Student: The target is a DUF4189 domain-containing protein, with this sequence: MQRGNGWQGCAERPEAATVYYDRWGAIATDESNGAFGAAEWFARKDNAERKALKECRKNRGIDCAIKFTYTNECVSVITGARMNYFQSSVSDQAAISHGLRRCQEDDSDCKVFYVGCSLPRKGI

The starting minibinder is: SPEEENEPEAFALKVASHSPRAERVLRRAMARGGVRAVARDPEAMEVLAEFVRANPGYADDFLDFLRVLFGLN

The two are predicted to dock like this:
């Protein structure tokens, strides 16, 4: 009888291995009146989305909907004269600069409206 | 329940991301026992309150934090 040769490559790992926890964020808007809600740093996607909708409704949103959901990154919202630009990236500075660039290429009066991060949390 | 601690934990992490001092204080408190340890740490609670004072839009988040972690359940 031959032994199977499964190649999963399970090597014993040191007990000191770093553990990272996913973090979710979400943005909700009511496009009819401009109401906005955001959530950051949530362990679960559904909780982040629920929080964003709750915040949108607190800010006088009537018909709030999830506009953007993200994990383990940062997001900017750039407002231009014509529309809003949602950009995610590995850092807040990158999300802002990339969002502004997209807005400046296609729009005018570009301003940073929001920036938020939900980055992996190192376990302590 | 673990789900009850989701919003308080997210709030604490948001505040920690705000400044180097907030991160140091809140990280140290959370290392002792998660978000419930934050509620037992006076310096951590001061950091949360200072953030809310400067950012009044988070007042409801702070009240929810207190409600969940100080037993108004």
């Amino acid at each position: 009888m031959q032994r199977g040769n499964g190649w999963q490559g399970c090597a014993e790992r040191p007990e000191a291995a770093t553990v990272y926890y996913d973090r979710w964020g979400a943005i909700a808007t009511d496009e009819s009146n401009g109401a906005f809600g955001a959530a950051e740093w949530f362990a679960r996607k559904d909780n982040a989305e629920r929080k964003a909708l709750k915040e949108c409704r607190k800010n006088r949103g009537i018909d709030c909907a999830i506009k953007f959901t993200y994990t383990n990154e940062c997001v900017s919202v750039i407002t231009g004269a014509r529309m809003n630009y949602f950009q995610s990236s590995v850092s807040d500075q990158a999300a802002i600069s990339h969002g502004l660039r997209r807005c400046q290429e296609d729009d005018s009066d570009c301003k940073v409206f929001y920036v938020g991060c939900s980055l992996p949390r190192k376990g302590i | 329940s673990p789900e009850e601690e989701n919003e308080p934990e997210a709030f604490a992490l948001k505040v920690a991301s705000h400044s180097p001092r907030a991160e140091r204080v809140l990280r140290r408190a959370m290392a002792r026992g998660g978000v419930r340890a934050v509620a037992r740490d006076p310096e951590a609670m001061e950091v949360l309150a200072e953030f809310v004072r400067a950012n009044p839009g988070y007042a409801d988040d702070f009240l929810d934090f207190l409600r969940v972690l100080f037993g108004l359940n």

Tutor: All the structures and outcomes here come from computer predictions, and real binding may differ.

Student: The first candidate is E23D, in the binder's second helix, where Glu23 only grazes the target's Arg121. Is it likely to make the binder stickier?

Tutor: Yes, it is predicted to be stickier. Asp23 forms a salt bridge with Arg121, and binder Arg27 gains a hydrogen bond to the backbone of target Lys122. The shorter side chain probably places the same negative charge more usefully. This becomes the running best.

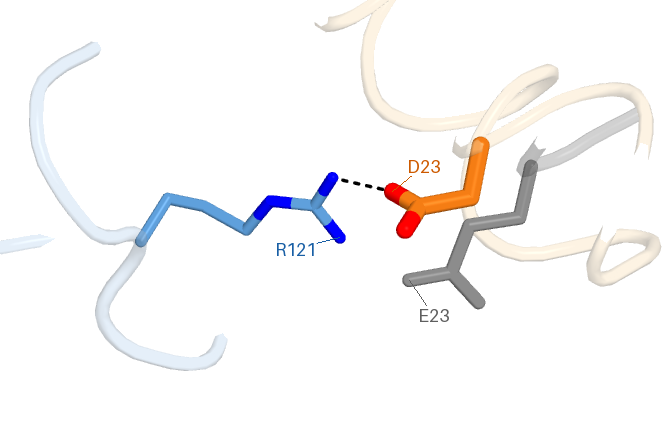
E23D beside target Arg121, with the old side chain in gray, the new one in orange and the target in blue. In every panel, a dashed line is a polar contact in that particular model; some don't hold up in repeat predictions, and the text doesn't count them.

Student: In the binder's first helix, Glu9 makes a salt bridge with target Arg23, and Ala10 rests against target Trp41 and Phe42. How would you categorise E9D with A10L?

Tutor: Strongly affinity-reducing, by prediction. The binder has no convincing placement on the target. Aspartate may fall short of the arginine, or leucine may crowd the aromatic rings, but this pair cannot separate those effects. Neither edit is kept.

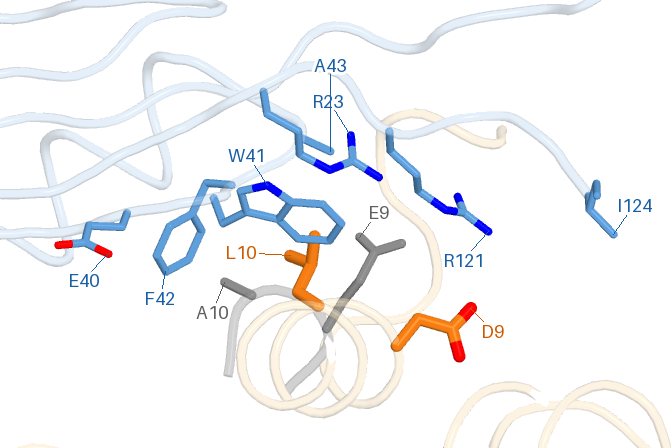
A10L and E9D, with target residues including Arg23, Trp41 and Phe42.

Student: Pro2, at the start of the binder's first helix, has no lasting contact with the target. Would I regret ordering P2D?

Tutor: Probably; predicted binding gets worse. Asp2 finds no stable partner either. Binder Glu7 settles against target Lys51, while binder Arg27 leaves target Ile124, but these shifts don't clearly explain the loss. Pro2 stays.

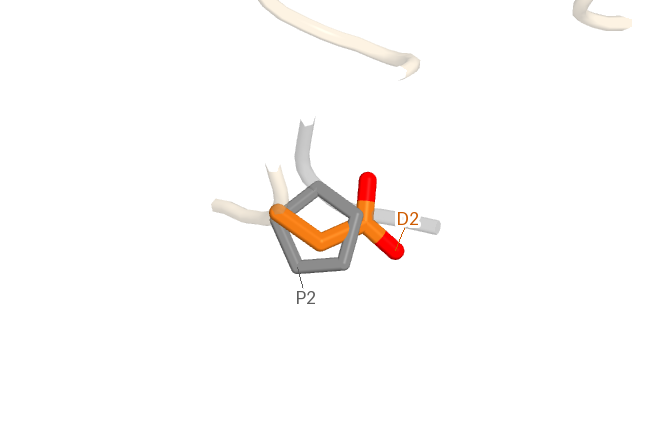
P2D, with no target residue near enough to draw.

Student: Phe62, in the binder's fifth helix, also lacks a stable target contact. Is F62L likely to make the binder stickier?

Tutor: No, it is expected to be less sticky. Leu62 doesn't engage the target either. Binder Glu7 again leans on target Lys51, and binder Asn6 loses touch with target Phe42. Perhaps the larger ring supports the binder's own fold, so that removing it acts indirectly. Phe62 stays.

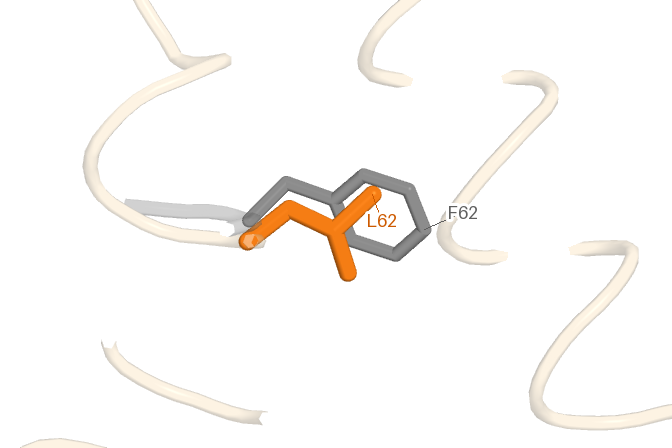
F62L, with no target residue within drawing distance.

Student: Glu7, in the binder's first helix, lies against target Phe42 and forms salt bridges with target Lys51 and Lys54. Which category fits E7Q?

Tutor: Affinity-reducing, in the predictions. Gln7 still touches Phe42, but the salt bridges disappear. Glutamine is nearly the same size and has no charge, which suggests that charge is what matters beside these lysines. The edit is dropped.

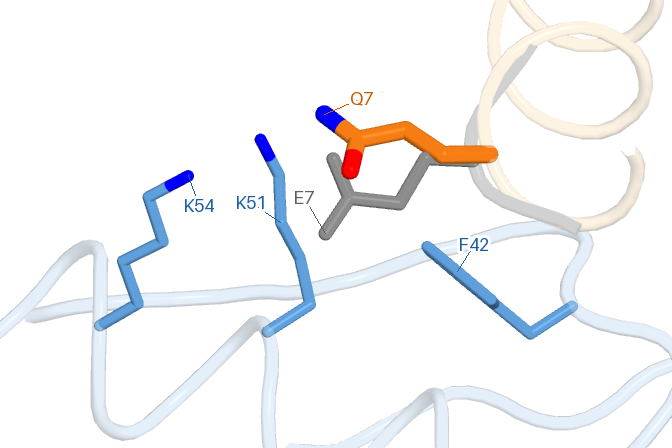
E7Q with target Phe42, Lys51 and Lys54.

Student: Binder Lys14, in the first helix, pairs with target Glu40 and lies along target Trp41, while binder Asp23 pairs with target Arg121. Is K14Y with D23S something I'd regret ordering?

Tutor: Probably; modelled binding gets much worse, and no reliable bound arrangement emerges. Each edit removes a charge that faced an opposite one on the target, so either or both could be responsible. The running best still carries only E23D.

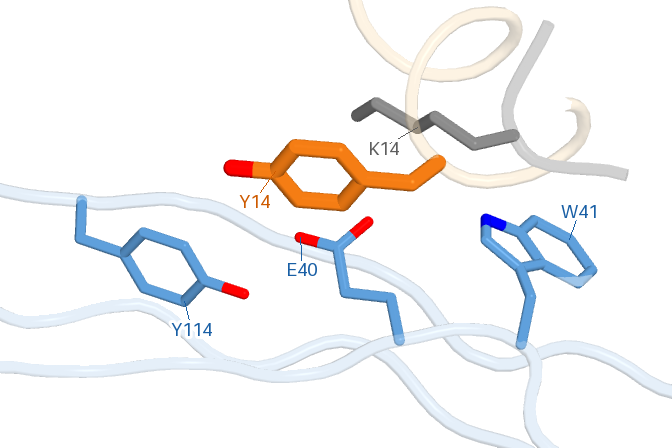
K14Y with target Glu40, Trp41 and Tyr114.

Student: Back to binder Ala10, against the rings of target Trp41 and Phe42. Is A10M alone likely to add stickiness?

Tutor: No, the binder is predicted to be far less sticky, with no dependable docking position. Methionine often suits aromatic neighbours, but there seems to be room here for little more than alanine's methyl group. That also casts suspicion on the earlier leucine. Ala10 stays.

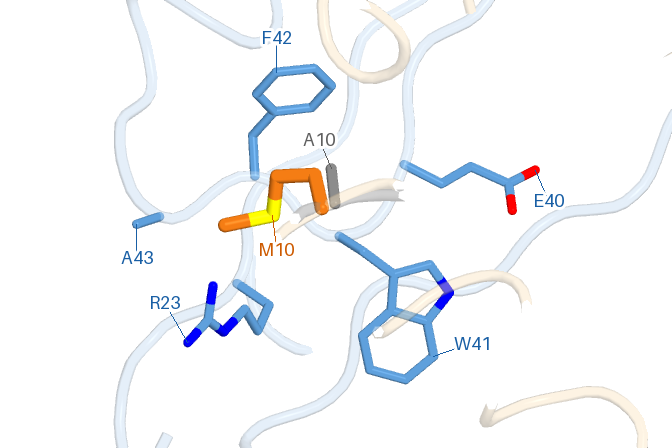
A10M laid onto the earlier design's pose, with target residues including Trp41 and Phe42.

Student: Categorise K14H, which replaces the binder lysine that meets target Glu40 and Trp41.

Tutor: Strongly affinity-reducing, as computed. Where the binder would sit becomes uncertain. Histidine is shorter and mostly uncharged at neutral pH, so it probably replaces neither lysine's charged tip at Glu40 nor its flexible stem along Trp41. It isn't kept.

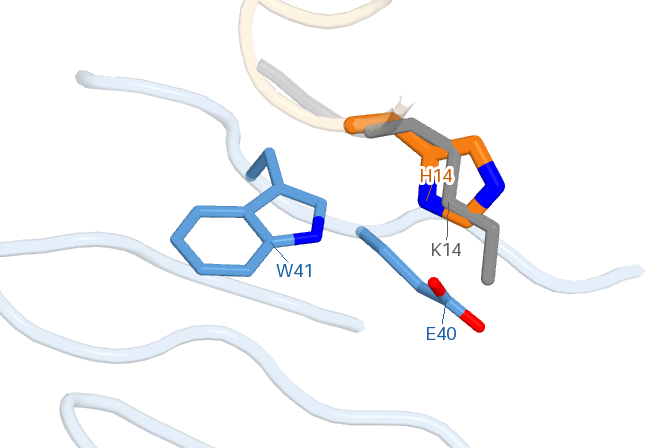
K14H overlaid on the earlier design's pose, beside target Glu40 and Trp41.

Student: K14R keeps a positive charge where binder Lys14 meets those same target residues. Would I regret that order?

Tutor: Probably; predicted binding gets worse, though less severely than with histidine. Arg14 retains the Glu40 salt bridge and the Trp41 contact, while binder Arg27 loses target Ile124. Charge seems to help, and arginine's broader tip may fit less well, although the local contacts don't show why. Lys14 stays.

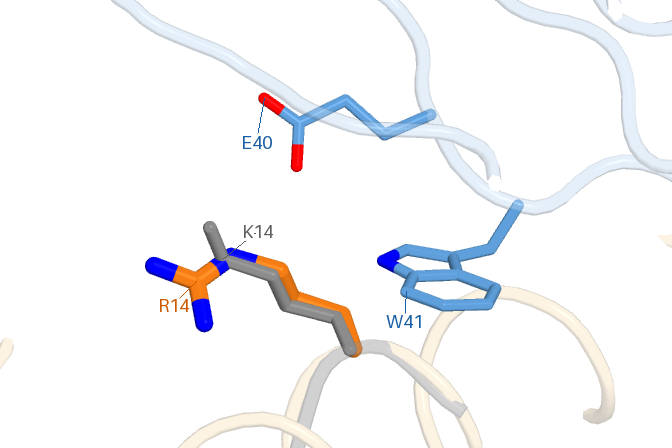
K14R beside target Glu40 and Trp41.

Student: Binder Glu7 reaches target Phe42, Lys51 and Lys54, and Ser17, further along the same helix, touches target Trp41. Is E7D with S17N likely to be stickier?

Tutor: No, the prediction is less sticky. Asp7 keeps Phe42 and hydrogen-bonds to the backbone of target Ala43, but loses the lysine salt bridges. Asn17 still touches Trp41, and binder Asn6 leaves target Phe42 and Asn47. Aspartate may be too short for the lysines, though S17N could share the blame. Both are dropped.

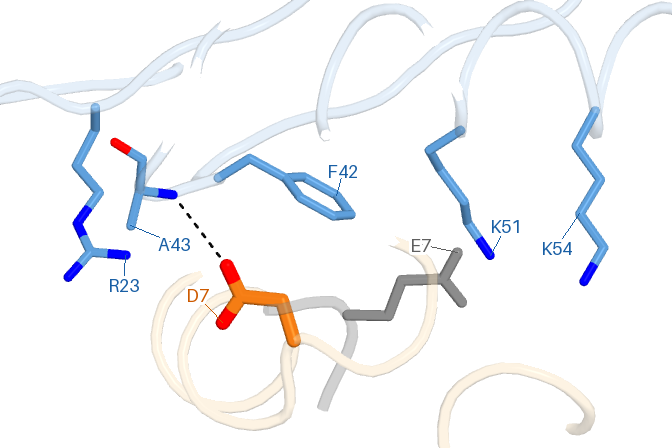
E7D with target residues including Phe42, Ala43, Lys51 and Lys54.

Student: In the binder's first helix, Glu9 pairs with target Arg23, and Ala16 just brushes target Arg121. How would you categorise E9N with A16R?

Tutor: The predictions make it strongly affinity-reducing, and give no trustworthy complex. Asparagine removes the charge facing Arg23, and the new arginine may be repelled by Arg121. Either is plausible, and neither edit goes forward.

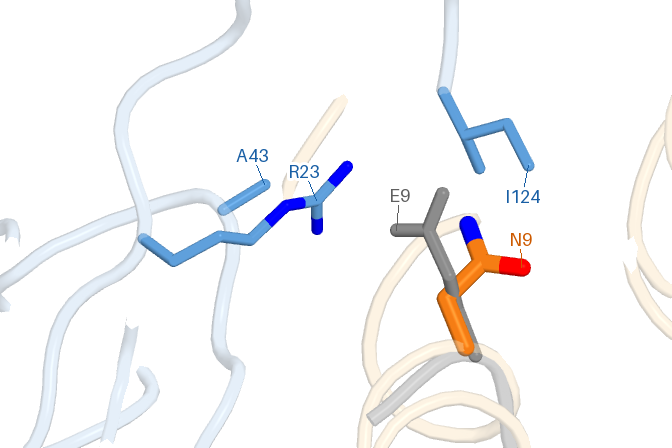
E9N laid onto the earlier design's pose, with target Arg23, Ala43 and Ile124.

Student: E9V changes only the binder glutamate that pairs with target Arg23. Would I regret ordering it?

Tutor: Probably; binding is expected to get worse. Val9 hardly reaches Arg23 and cannot form a salt bridge. As a single edit, it gives cleaner evidence that this charge pair contributes. Glu9 stays.

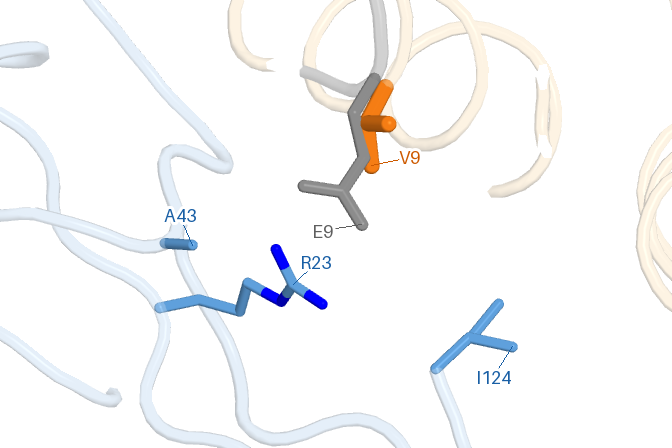
E9V with target Arg23, Ala43 and Ile124.

Student: A10V is a smaller enlargement than methionine where binder Ala10 meets target Trp41 and Phe42. Is it likely to be stickier?

Tutor: No, it is modelled as far less sticky. Val10 still touches the rings, but binder Asn6 loses target Phe42 and Asn47, and binder Glu7 loses its salt bridge to target Lys51. Even this much bulk may displace the helix, and valine is also less suited to helices. The running best keeps alanine.

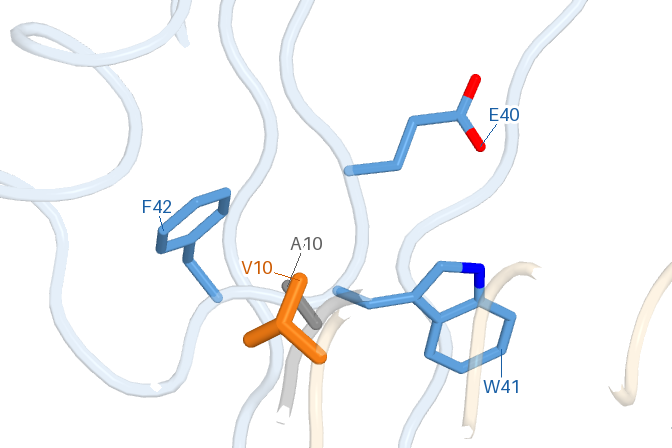
A10V with target Glu40, Trp41 and Phe42.

Student: Arg27, in the binder's second helix, touches target Arg121 and Ile124, with the arginine charges close together, and hydrogen-bonds to the backbone of target Lys122. Categorise R27E.

Tutor: Affinity-enhancing, by prediction. Glu27 forms a salt bridge with Arg121, so the likely gain is repulsion turned into attraction. Elsewhere, binder Glu7 trades its salt bridge with target Lys51 for hydrogen bonds to the target backbone at Ala43 and Arg44, and binder Asn6 leaves target Phe42 and Asn47. The running best now carries E23D and R27E.

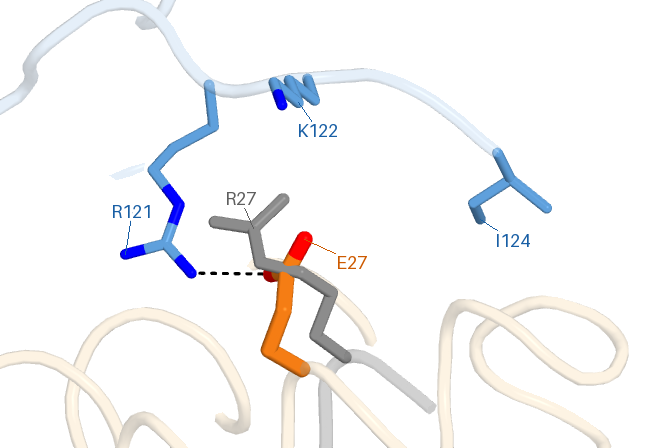
R27E with target Arg121, Lys122 and Ile124.

Student: Binder Glu7 now nestles against target Phe42, Ala43 and Asn47, with hydrogen bonds to Asn47 and the backbone of Ala43 and Arg44. Is E7H likely to make the binder stickier?

Tutor: No, it is predicted to be much less sticky. His7 rests against target Phe42 and Lys51, and those hydrogen bonds are gone. A mostly neutral ring probably cannot accept them as a carboxylate does. Glu7 stays.

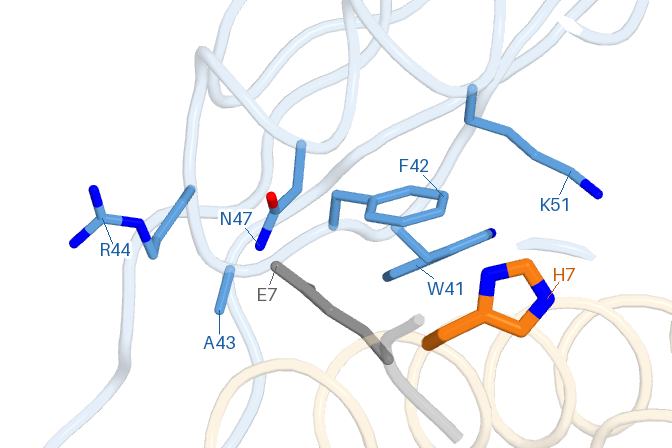
E7H with target residues including Phe42, Ala43, Arg44, Asn47 and Lys51.

Student: Binder Glu9 pairs with target Arg23 and touches target Ile124, which Gly33, in a binder loop, only skims. Would I regret ordering E9D with G33L?

Tutor: Probably; computed binding gets worse. Asp9 keeps Ile124 but loses the salt bridge, and Leu33 makes no lasting target contact. Too little reach at position 9 would fit the valine result, but replacing a flexible loop glycine could also cost something. Neither is kept.

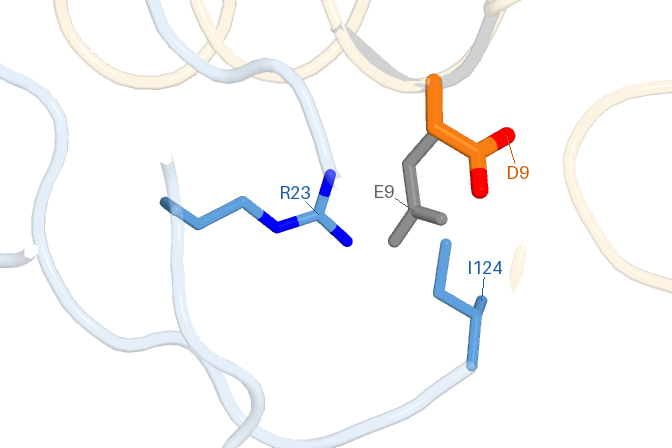
E9D with target Arg23 and Ile124.

Student: In the running best, neither Asn6 nor Pro8, both in the binder's first helix, holds a consistent target contact. Which category fits N6D with P8A?

Tutor: Affinity-enhancing, in the predictions. Asp6 tucks against target Phe42, Ala43 and Asn47, hydrogen-bonding to Asn47 and the backbone of Ala43 and Arg44. Binder Glu7 gives up that backbone site and lies against target Lys51, while binder Glu3 gains contact with Asn47 and a salt bridge to target Arg50. Ala8 stays out of the interface.

Aspartate suits backbone NH groups, and removing proline may steady the helix, so the credit can't be assigned to either alone. Both join the running best.

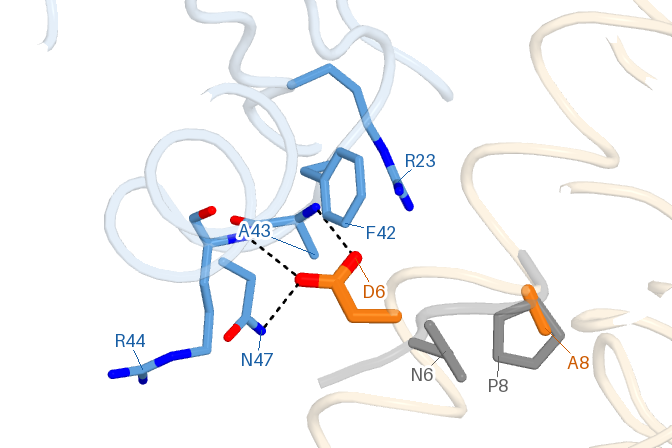
N6D and P8A, with the old binder laid onto the new pose, near target Arg23, Phe42, Ala43, Arg44 and Asn47.

Student: Which design is best overall?

Tutor: The one carrying N6D, P8A, E23D and R27E, which is predicted to bind far better than the start and has a confidently modelled interface: SPEEEDEAEAFALKVASHSPRADRVLERAMARGGVRAVARDPEAMEVLAEFVRANPGYADDFLDFLRVLFGLN

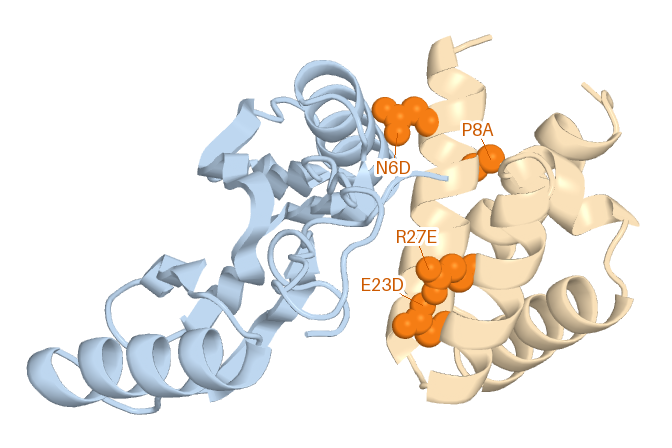
The whole final complex, with the target pale blue, the binder pale orange and the side chains that differ from the start as orange spheres.

Student: So what does this target want from a binder?

Tutor: The predictions favor a helix fitted closely against target Trp41 and Phe42, with a small alanine at binder position 10 and a lysine at 14 reaching target Glu40. Binder Leu13 and Ser17 also lie against Trp41, though no candidate isolates their contributions.

Around that patch, they favor acidic side chains of the right length. Binder Glu9 meets target Arg23, binder Glu7 meets target Lys51 and Lys54, and binder Glu3 meets target Arg50, while binder Asp6 takes the target backbone at Ala43 and Arg44. In the binder's second helix, Asp23 pairs with target Arg121, and Glu27 ends up with target Lys122. In the fifth, Asp60 and Asp61 pair with target Lys58 and Lys51, though neither is varied.

They argue against added bulk at position 10, replacing Lys14 even with arginine, neutralising or probably shortening Glu7 and Glu9, and putting positive charge beside target Arg121. They also favor keeping binder Pro2 and Phe62, so a residue away from the interface is not necessarily free to change.